# Editing a nanobody against the enamine deaminase RidA

The target is the bacterial enamine deaminase RidA.

Target sequence: MYGNFIFLAGEDSKDPNTQRVQGSTVVEQAEHLFQNMKATLESLGSSLNNVIKYTVYLKDPRDRMNYQEARVNYLPQNPPSTLIMGVDLAEPEMLIEIDATAVIPERNK

Starting nanobody, numbered sequentially along the chain: QLQLVESGGGLVQAGGSMRLSCAASRNDGVSSMGWHRQAPGKQRELVAKIISGLPFYADSVKGRFTISRDNTKNTVYLQMNSLKVEDTAVYYCAAFDRNTEQLYWGQGTQVTVSS

Modelled complex:
């Protein structure tokens, strides 16, 4: 963490306790991923609404629309992003991974 | 374009129940619908949604809220049980249109939970 910025390592759908990929579809994995990201950001005094940039890695280009359907409810402000598709990820069952940068809002809240 | 009309908000005592409704002007292309809320001084947050017939809930409402969708009426419902003062917020309907790749919003309906 640098100043009021948070730089997240690649977020995925892994259960934080078991480290198993959760979800069999891109929608299910994206839901778990955004829940993990939300929890991490909130533990650091931030939120999903404070994400200012993100990069999405999809294994299968055919999942683009299903991914977007899941994403829009978590990041409706749609900050700057890049979508990269057709890549293998760290685990064979992983369909999605996201890097993100967020800010910590001013504390006079 | 896609228009969303919410109804069902109001005042309710803690421990009570309330049902919100949101009617969409069409069903074609609308693959998911859901509810967000914004409490005073807070940021808008996802409460519940249905994607491809599957419901998803925020942790704060699991077991208390139930989302359902009636495709014959182009309407999504949020049944809110065991309401808490912390549930006080403006509730917004949201729907994703695959044809435009956009999320559309209703005007919002106030839910106030009194102790």
């Amino acid at each position: 963490m640098y100043g009021n910025f948070i730089f997240l390592a690649g977020e995925d759908s892994k259960d934080p306790n078991t480290q198993r990929v959760q979800g069999s579809t891109v929608v299910e994995q994206a839901e778990h991923l955004f829940q993990n990201m939300k929890a991490t950001l909130e533990s650091l005094g931030s939120s999903l609404n404070n994400v200012i940039k993100y990069t999405v890695y999809l294994k299968d280009p055919r999942d683009r629309m299903n991914y977007q359907e899941a994403r829009v409810n978590y990041l409706p402000q749609n900050p700057p992003s890049t979508l990269i598709m057709g890549v293998d990820l760290a685990e064979p069952e992983m369909l999605i991974e996201i890097d993100a940068t967020a800010v910590i809002p001013e504390r006079n809240k | 374009q896609l228009q969303l009309v919410e109804s069902g908000g109001g005042l309710v005592q803690a421990g009570g129940s309330m049902r919100l409704s949101c009617a969409a002007s069409r069903n074609d292309g609308v693959s998911s619908m859901g509810w967000h809320r914004q409490a005073p001084g807070k940021q808008r947050e996802l409460v519940a949604k249905i994607i491809s017939g599957l419901p998803f809930y925020a942790d704060s409402v699991k077991g208390r809220f139930t989302i359902s969708r009636d495709n014959t009426k182009n309407t999504v419902y949020l049944q809110m049980n065991s309401l808490k003062v912390e549930d006080t917020a403006v509730y917004y309907c949201a729907a994703f249109d695959r044809n435009t790749e956009q999320l559309y919003w209703g005007q919002g309906t106030q839910v106030t939970v009194s102790s």

All structures and binding outcomes here are computational estimates, and none has been measured.

## 1. Arg98Tyr

Arg98, in the binder's CDR3 loop, lies against target Met65. With tyrosine in its place, the modelled interaction gets weaker, and the starting design remains the incumbent. The ring still meets Met65 and binder Phe56 gains contact with target Glu28, but binder Arg44 loses its backbone hydrogen bond to target Asn49. Covering the methionine is apparently only part of what position 98 contributes.

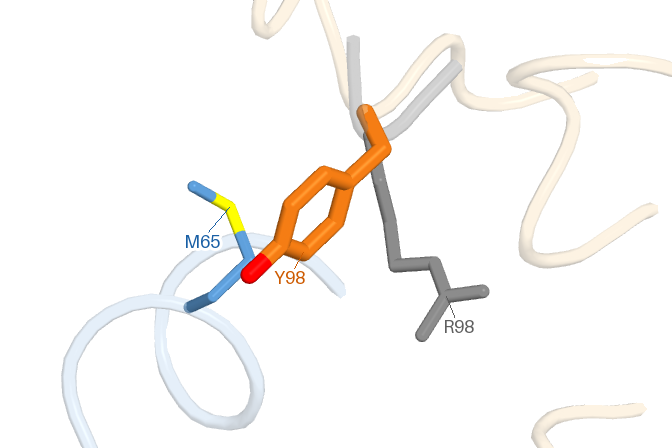
Arg98Tyr beside target Met65, with the old side chain in gray, the new one in orange and the target in blue. Throughout, dashed lines are the polar contacts of just the one model drawn; the description keeps to bonds found in a majority of the models.

## 2. Ser31Asn

Ser31 in CDR1, which hydrogen-bonds to Glu69 on a target helix, becomes asparagine. The edit is expected to enhance affinity, and this variant becomes the incumbent. Asn31 keeps the hydrogen bond and also rests against the glutamate, although binder Ser32 gives up its backbone bond to that residue. The larger amide probably adds contact surface while still offering a donor to the carboxylate.

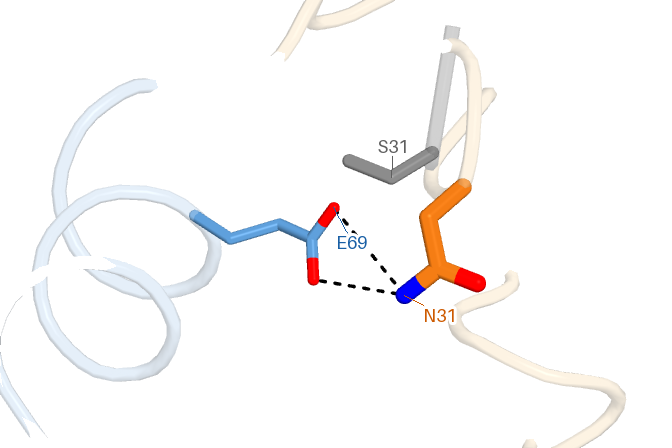
Ser31Asn beside target Glu69.

## 3. Asn99Asp and Glu101Leu

Both edits fall in CDR3, where Asn99 has no steady contact with the target and Glu101 forms a salt bridge with target Arg64 while touching Met65. The modelled interaction gets much weaker, and the pair is dropped. No reliable binding pose emerges. Leucine cannot pair with arginine as a carboxylate does, which is a plausible cause, but the new charge at position 99 may also matter.

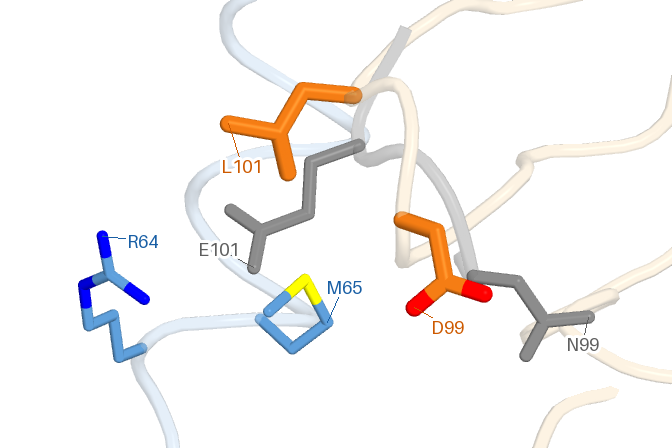
Glu101Leu and Asn99Asp, with target Arg64 and Met65.

## 4. Phe56Tyr

This edit adds a hydroxyl to Phe56, a CDR2 residue that lies against target Val27 and Glu31. Predicted affinity is essentially unchanged, so the incumbent keeps phenylalanine. Tyrosine stays in contact with target Glu31 but not Val27, and it forms no new hydrogen bond to the target. The hydroxyl seems to be tolerated without being useful.

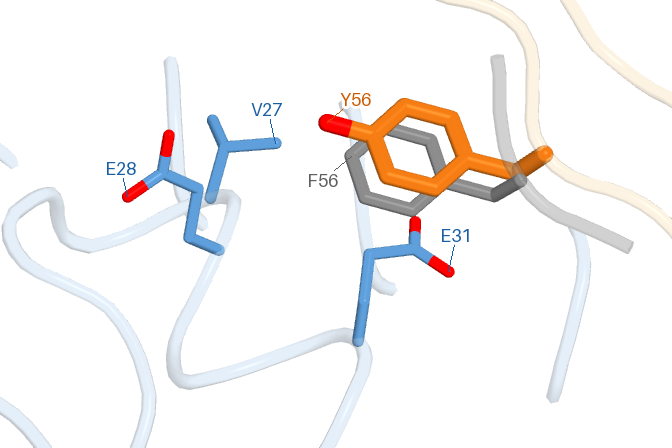
Phe56Tyr near target Val27, Glu28 and Glu31.

## 5. Asn31Arg and Glu101Leu

Arginine replaces binder Asn31, the hydrogen-bond partner of target Glu69, and leucine replaces binder Glu101, which engages target Arg64 and Met65. Together they are expected to reduce affinity, and neither is kept.

Arg31 forms a salt bridge with target Glu69, hydrogen-bonds to Asn66 and touches Met65. Leu101 meets target Met65 and Gln68 and makes a backbone hydrogen bond to Arg71. However, the Arg64 salt bridge is gone and the pose shifts: in the binder's framework, His36 lets go of target Asn73, and Gln43 loses its hydrogen bond to target Asn49. The local gains probably fail to repay these losses.

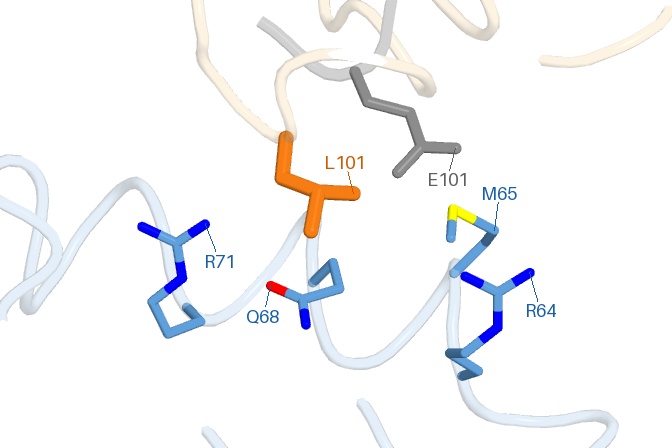
Glu101Leu among target Arg64, Met65, Gln68 and Arg71.

## 6. Arg98Lys

In the incumbent, binder Arg98 touches target Met65, hydrogen-bonds to Asn66 and forms a salt bridge with Glu69. Exchanging it for lysine makes the modelled interaction much weaker, so arginine stays. Lys98 retains only the methionine contact. Positive charge alone appears insufficient, perhaps because the polar partners require the reach and the broad spread of donors that a guanidinium group provides.

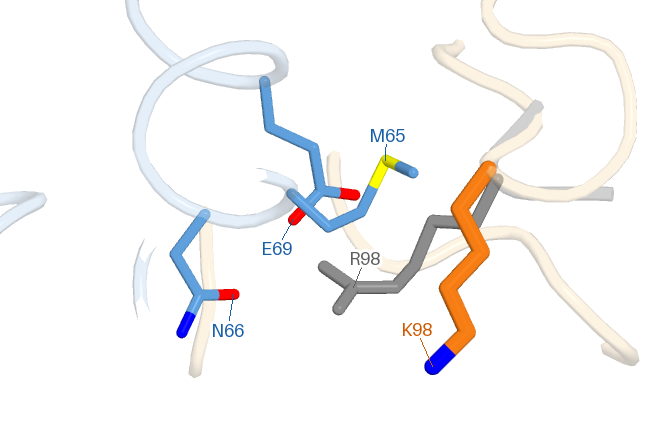
Arg98Lys with target Met65, Asn66 and Glu69.

## 7. Phe56Leu and Glu101Leu

Leucine replaces both binder Phe56, which adjoins target Val27 and Glu31, and binder Glu101, which contacts target Arg64 and Met65. Predicted affinity falls sharply, and the incumbent stands. The variant cannot be placed on the target with confidence. Every variant carrying Glu101Leu has fared poorly, which casts suspicion on the missing salt bridge, but none separates that edit from its companion.

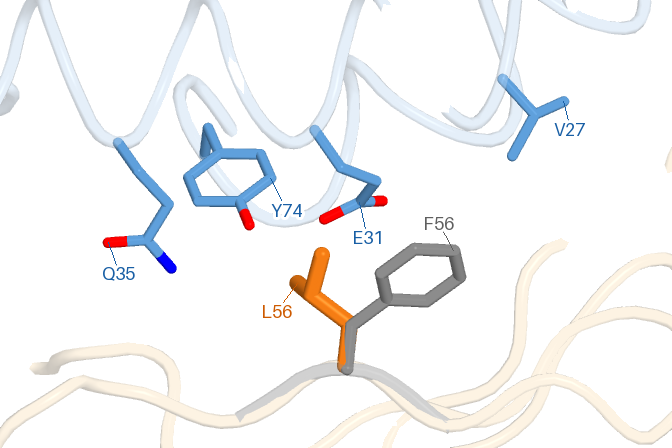
Phe56Leu, with the variant laid onto the earlier design's pose, near target Val27, Glu31, Gln35 and Tyr74.

## 8. Asn31Lys and Ile51Val

Binder Asn31 and the CDR2 residue Ile51 both touch target Glu69, the asparagine also through a hydrogen bond. With lysine and valine in their respective places, the modelled interaction gets weaker, and the edits are discarded. Each new side chain only grazes Glu69, and lysine forms no salt bridge despite its charge. A looser fit around the glutamate is the likely cost, though it cannot be assigned to either edit alone.

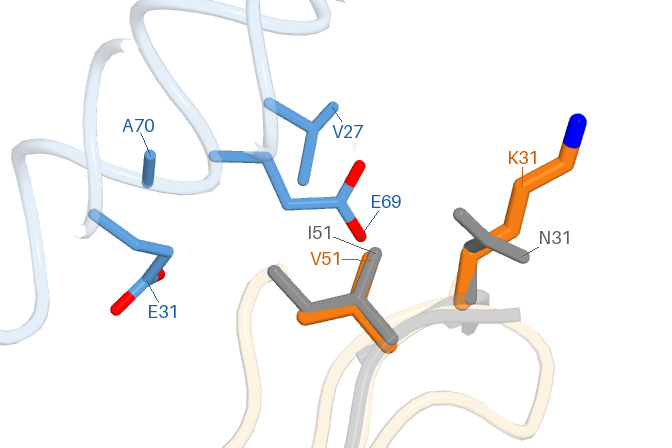
Ile51Val and Asn31Lys, with target Val27, Glu31, Glu69 and Ala70.

## 9. Phe96His

Phe96 in CDR3 spans Met65, Glu69 and Val72 along a face of the target helix. Histidine here is expected to reduce affinity greatly, and it is not adopted. The prediction yields no dependable pose from which to read contacts. A smaller, more polar ring is presumably a poor match for a surface made of methionine, valine and the aliphatic part of a glutamate.

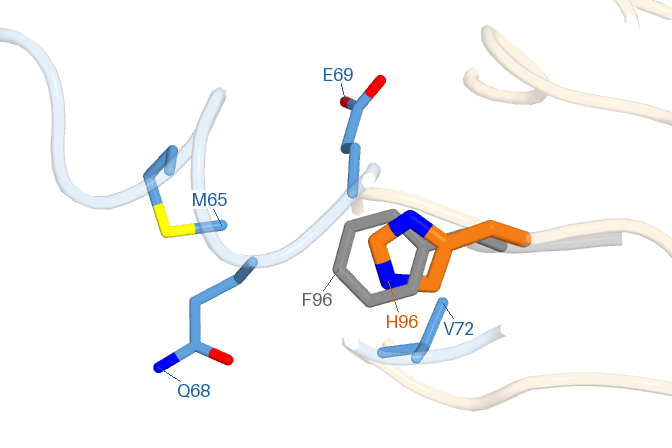
Phe96His with target Met65, Gln68, Glu69 and Val72.

## 10. Ser32Pro

Ser32 in CDR1, which now simply rests against target Glu69, becomes proline. The modelled interaction gets stronger, and Pro32 joins Asn31 in the incumbent. The ring touches target Val72 as well as Glu69. Elsewhere, binder Ile51 gains contact with target Ala70 and binder Leu103 with target Pro76, while binder Arg98 loses its hydrogen bond to target Asn66. Proline probably helps by bringing nonpolar surface to the valine, and it may also steady the loop.

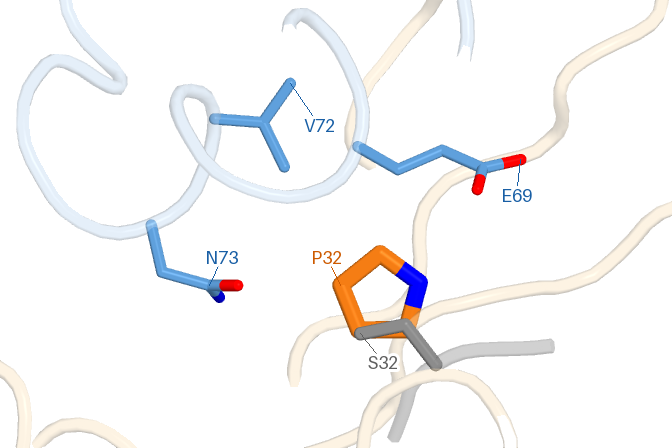
Ser32Pro beside target Glu69, Val72 and Asn73.

## 11. Asn31His

Histidine takes the place of binder Asn31, which both touches and hydrogen-bonds to target Glu69. The result is a large drop in predicted affinity, so asparagine is retained. His31 still lies against the glutamate but makes no hydrogen bond to it. Because this edit stands alone, it suggests that a well-placed donor matters more here than contact by itself.

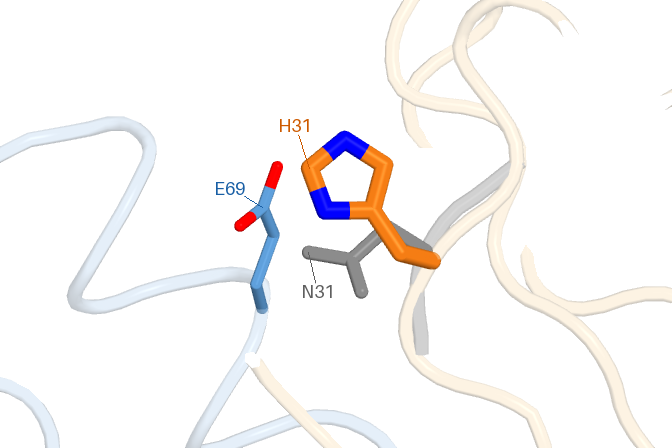
Asn31His beside target Glu69.

## 12. Phe56Tyr and Leu103Met

Binder Phe56, currently against target Glu31, becomes tyrosine, while Leu103 in CDR3, which contacts target Val72 and Pro76, becomes methionine. The modelled interaction weakens markedly, leaving the incumbent in place. Tyr56 reaches target Val27 and Glu31, whereas Met103 keeps Val72 but loses Pro76. Since Phe56Tyr alone is neutral in an earlier background, the loss of leucine's branched shape is the likelier cause, although that edit is not tested separately.

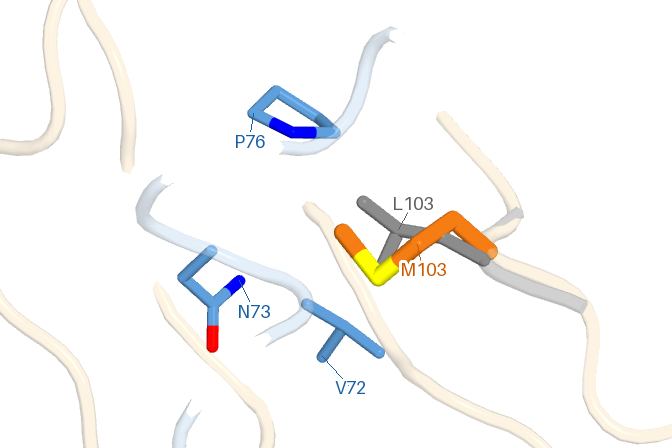
Leu103Met with target Val72, Asn73 and Pro76.

## 13. Asn31Val and Phe96Leu

This variant puts valine at binder Asn31, the partner of target Glu69, and leucine at binder Phe96, which covers target Met65, Glu69 and Val72. Affinity is expected to fall steeply, and both edits are set aside. The pose is too uncertain to interpret. Valine's side chain cannot donate a hydrogen bond and leucine lacks the broad aromatic face, so either change could be responsible.

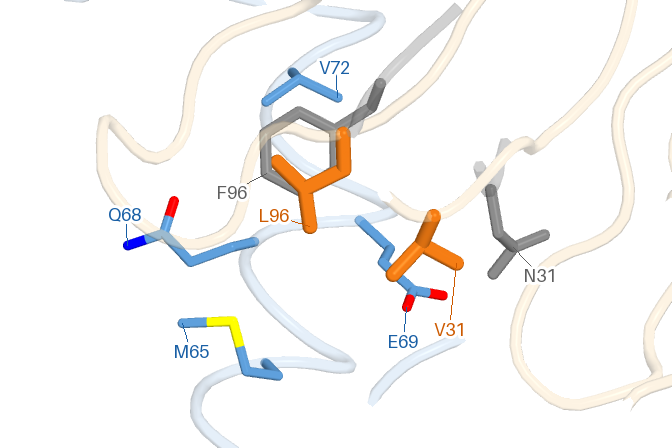
Phe96Leu and Asn31Val, with target Met65, Gln68, Glu69 and Val72.

## 14. Asn31Ser and Pro32Gly

In CDR1, Asn31 returns to serine and Pro32 becomes glycine. Both old residues touch target Glu69, and the proline also meets Val72. The modelled interaction gets far weaker, so the incumbent is unchanged.

Ser31 and the Gly32 backbone hydrogen-bond to Glu69, and binder Leu54 gains contact with target Glu28, but the close packing of the old pair disappears. Binder Ile51 also leaves target Ala70, and framework residues Gln43 and Arg44 lose hydrogen bonds to target Ser47 and Asn49, respectively. Hydrogen bonds from a smaller, more flexible segment seem unable to substitute for a snug fit.

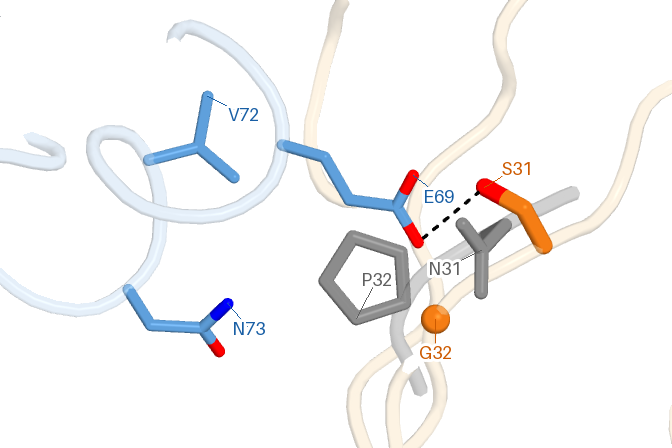
Pro32Gly and Asn31Ser, with target Glu69, Val72 and Asn73.

## 15. Ile51His and Phe56Val

Within CDR2, histidine replaces Ile51, which contacts target Val27, Glu69 and Ala70, and valine replaces Phe56, which lies against target Glu31. The pair is expected to enhance affinity, and both edits pass into the incumbent.

His51 preserves the isoleucine's contacts and adds a hydrogen bond to Glu69. Val56 only brushes target Glu31 and Tyr74, and binder Asn31 keeps its hydrogen bond to Glu69 but no longer nestles against it. Histidine's ability to fill the space while bonding to the carboxylate is a plausible source of the gain, though the effects of the two edits are not separated.

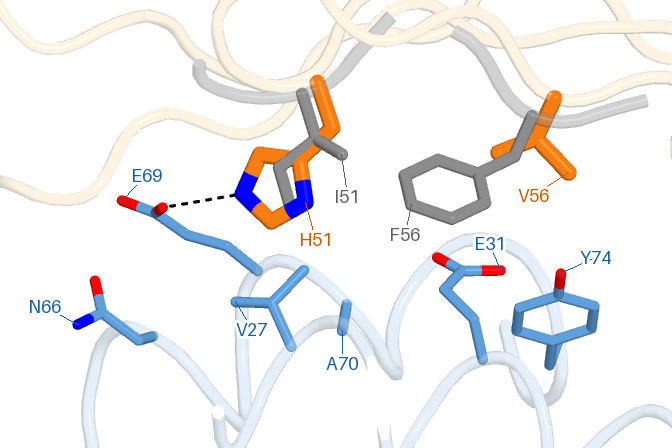
Ile51His and Phe56Val among target Val27, Glu31, Asn66, Glu69, Ala70 and Tyr74.

## 16. Asn31Arg and His51Asn

Binder Asn31 and His51 each hydrogen-bond to target Glu69, and the histidine also lies against that residue, Val27 and Ala70. Changing them to arginine and asparagine, respectively, weakens the modelled interaction, and the variant is not kept. Arg31 touches Glu69 and forms a salt bridge with it, and binder Arg98 also settles against it. Asn51, however, retains only the hydrogen bond. The lost ring contacts may outweigh the added charge pairing.

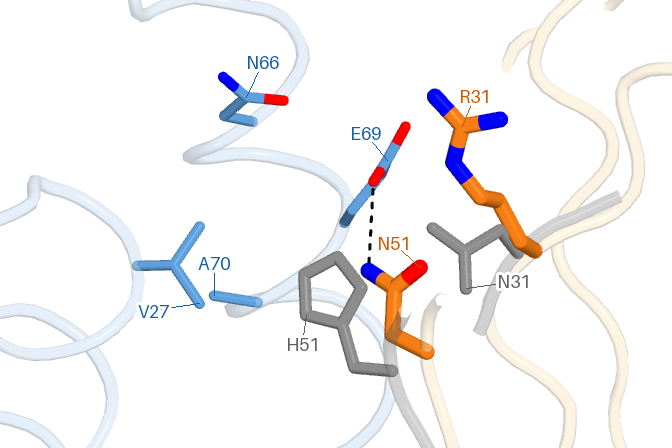
His51Asn and Asn31Arg, with target Val27, Asn66, Glu69 and Ala70.

## 17. Asn31Ser and Glu101Asp

Serine replaces binder Asn31, which bonds to target Glu69, and aspartate replaces binder Glu101, which pairs with target Arg64 and touches Met65. Predicted affinity is greatly reduced, and the incumbent holds. No trustworthy pose is found. Aspartate keeps the charge but may be too short to reach Arg64 well. Serine is already less favorable than asparagine in the starting background, so both edits could contribute.

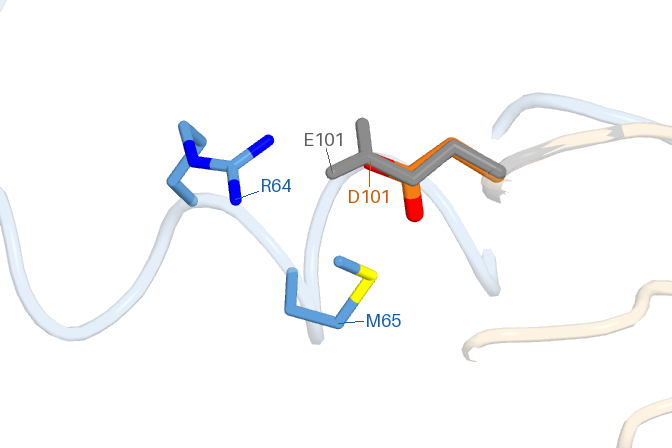
Glu101Asp, with the variant laid onto the earlier design's pose, beside target Arg64 and Met65.

## 18. His51Asn and Arg98Gln

Binder His51, in contact with target Val27, Glu69 and Ala70, becomes asparagine. Binder Arg98, which touches target Met65 and forms a salt bridge with Glu69, becomes glutamine. The modelled interaction gets much weaker, and neither edit is carried forward. The binding geometry is uncertain, so contacts cannot explain the result. Removing a ring and a positive charge from around the same glutamate is a reasonable chemical explanation.

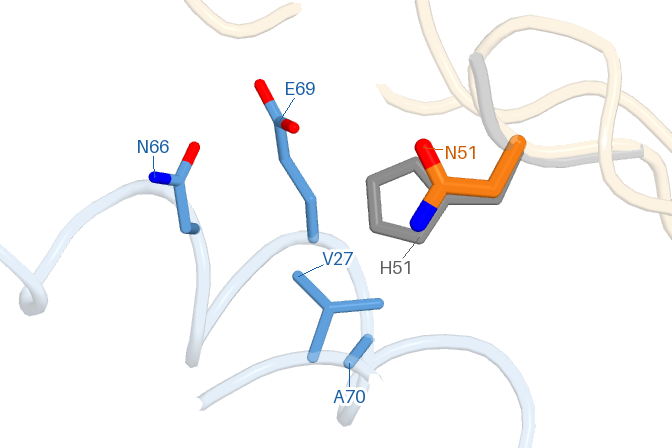
His51Asn, with the variant laid onto the earlier design's pose, near target Val27, Asn66, Glu69 and Ala70.

## The final design and what the predictions favor

The best design is variant 15, which carries Ser31Asn, Ser32Pro, Ile51His and Phe56Val. Its modelled interaction is far stronger than that of the starting nanobody, and its interface is predicted with confidence.

Final sequence: QLQLVESGGGLVQAGGSMRLSCAASRNDGVNPMGWHRQAPGKQRELVAKIHSGLPVYADSVKGRFTISRDNTKNTVYLQMNSLKVEDTAVYYCAAFDRNTEQLYWGQGTQVTVSS

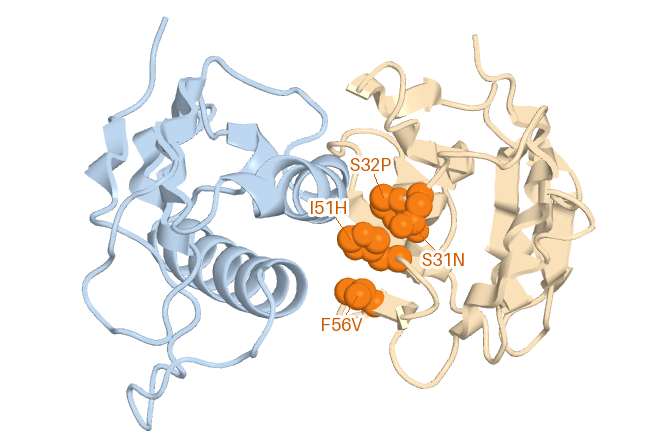
The whole final complex, with the target in pale blue, the binder in pale orange and the side chains that differ from the start as orange spheres.

The predictions favor a binder that surrounds target Glu69 with well-fitted polar partners: asparagine at position 31, histidine at 51 and arginine at 98. They also favor nonpolar cover for the neighboring target residues Met65, Val72 and Pro76, supplied by proline at binder position 32, phenylalanine at 96 and probably leucine at 103. Glutamate at 101 appears worth keeping opposite target Arg64, although it is only ever edited alongside another residue. Position 56 is more permissive, accepting tyrosine alone or valine together with His51.

Unedited residues complete the modelled interface. Binder Lys49 pairs with target Glu31, binder His36 and Leu46 meet target Asn73, binder Gln43 and Arg44 hydrogen-bond to target Ser47 and Asn49, and binder Trp105 rests on target Pro76.

The predictions disfavor lysine or tyrosine at 98, histidine at 31 or 96, and shrinking positions 31 and 32 together. Nor do the variants that place a positive charge at 31 improve on their incumbents. Around this helix, a complementary charge seems to help only when the side chain also has the length and shape to preserve the surrounding contacts.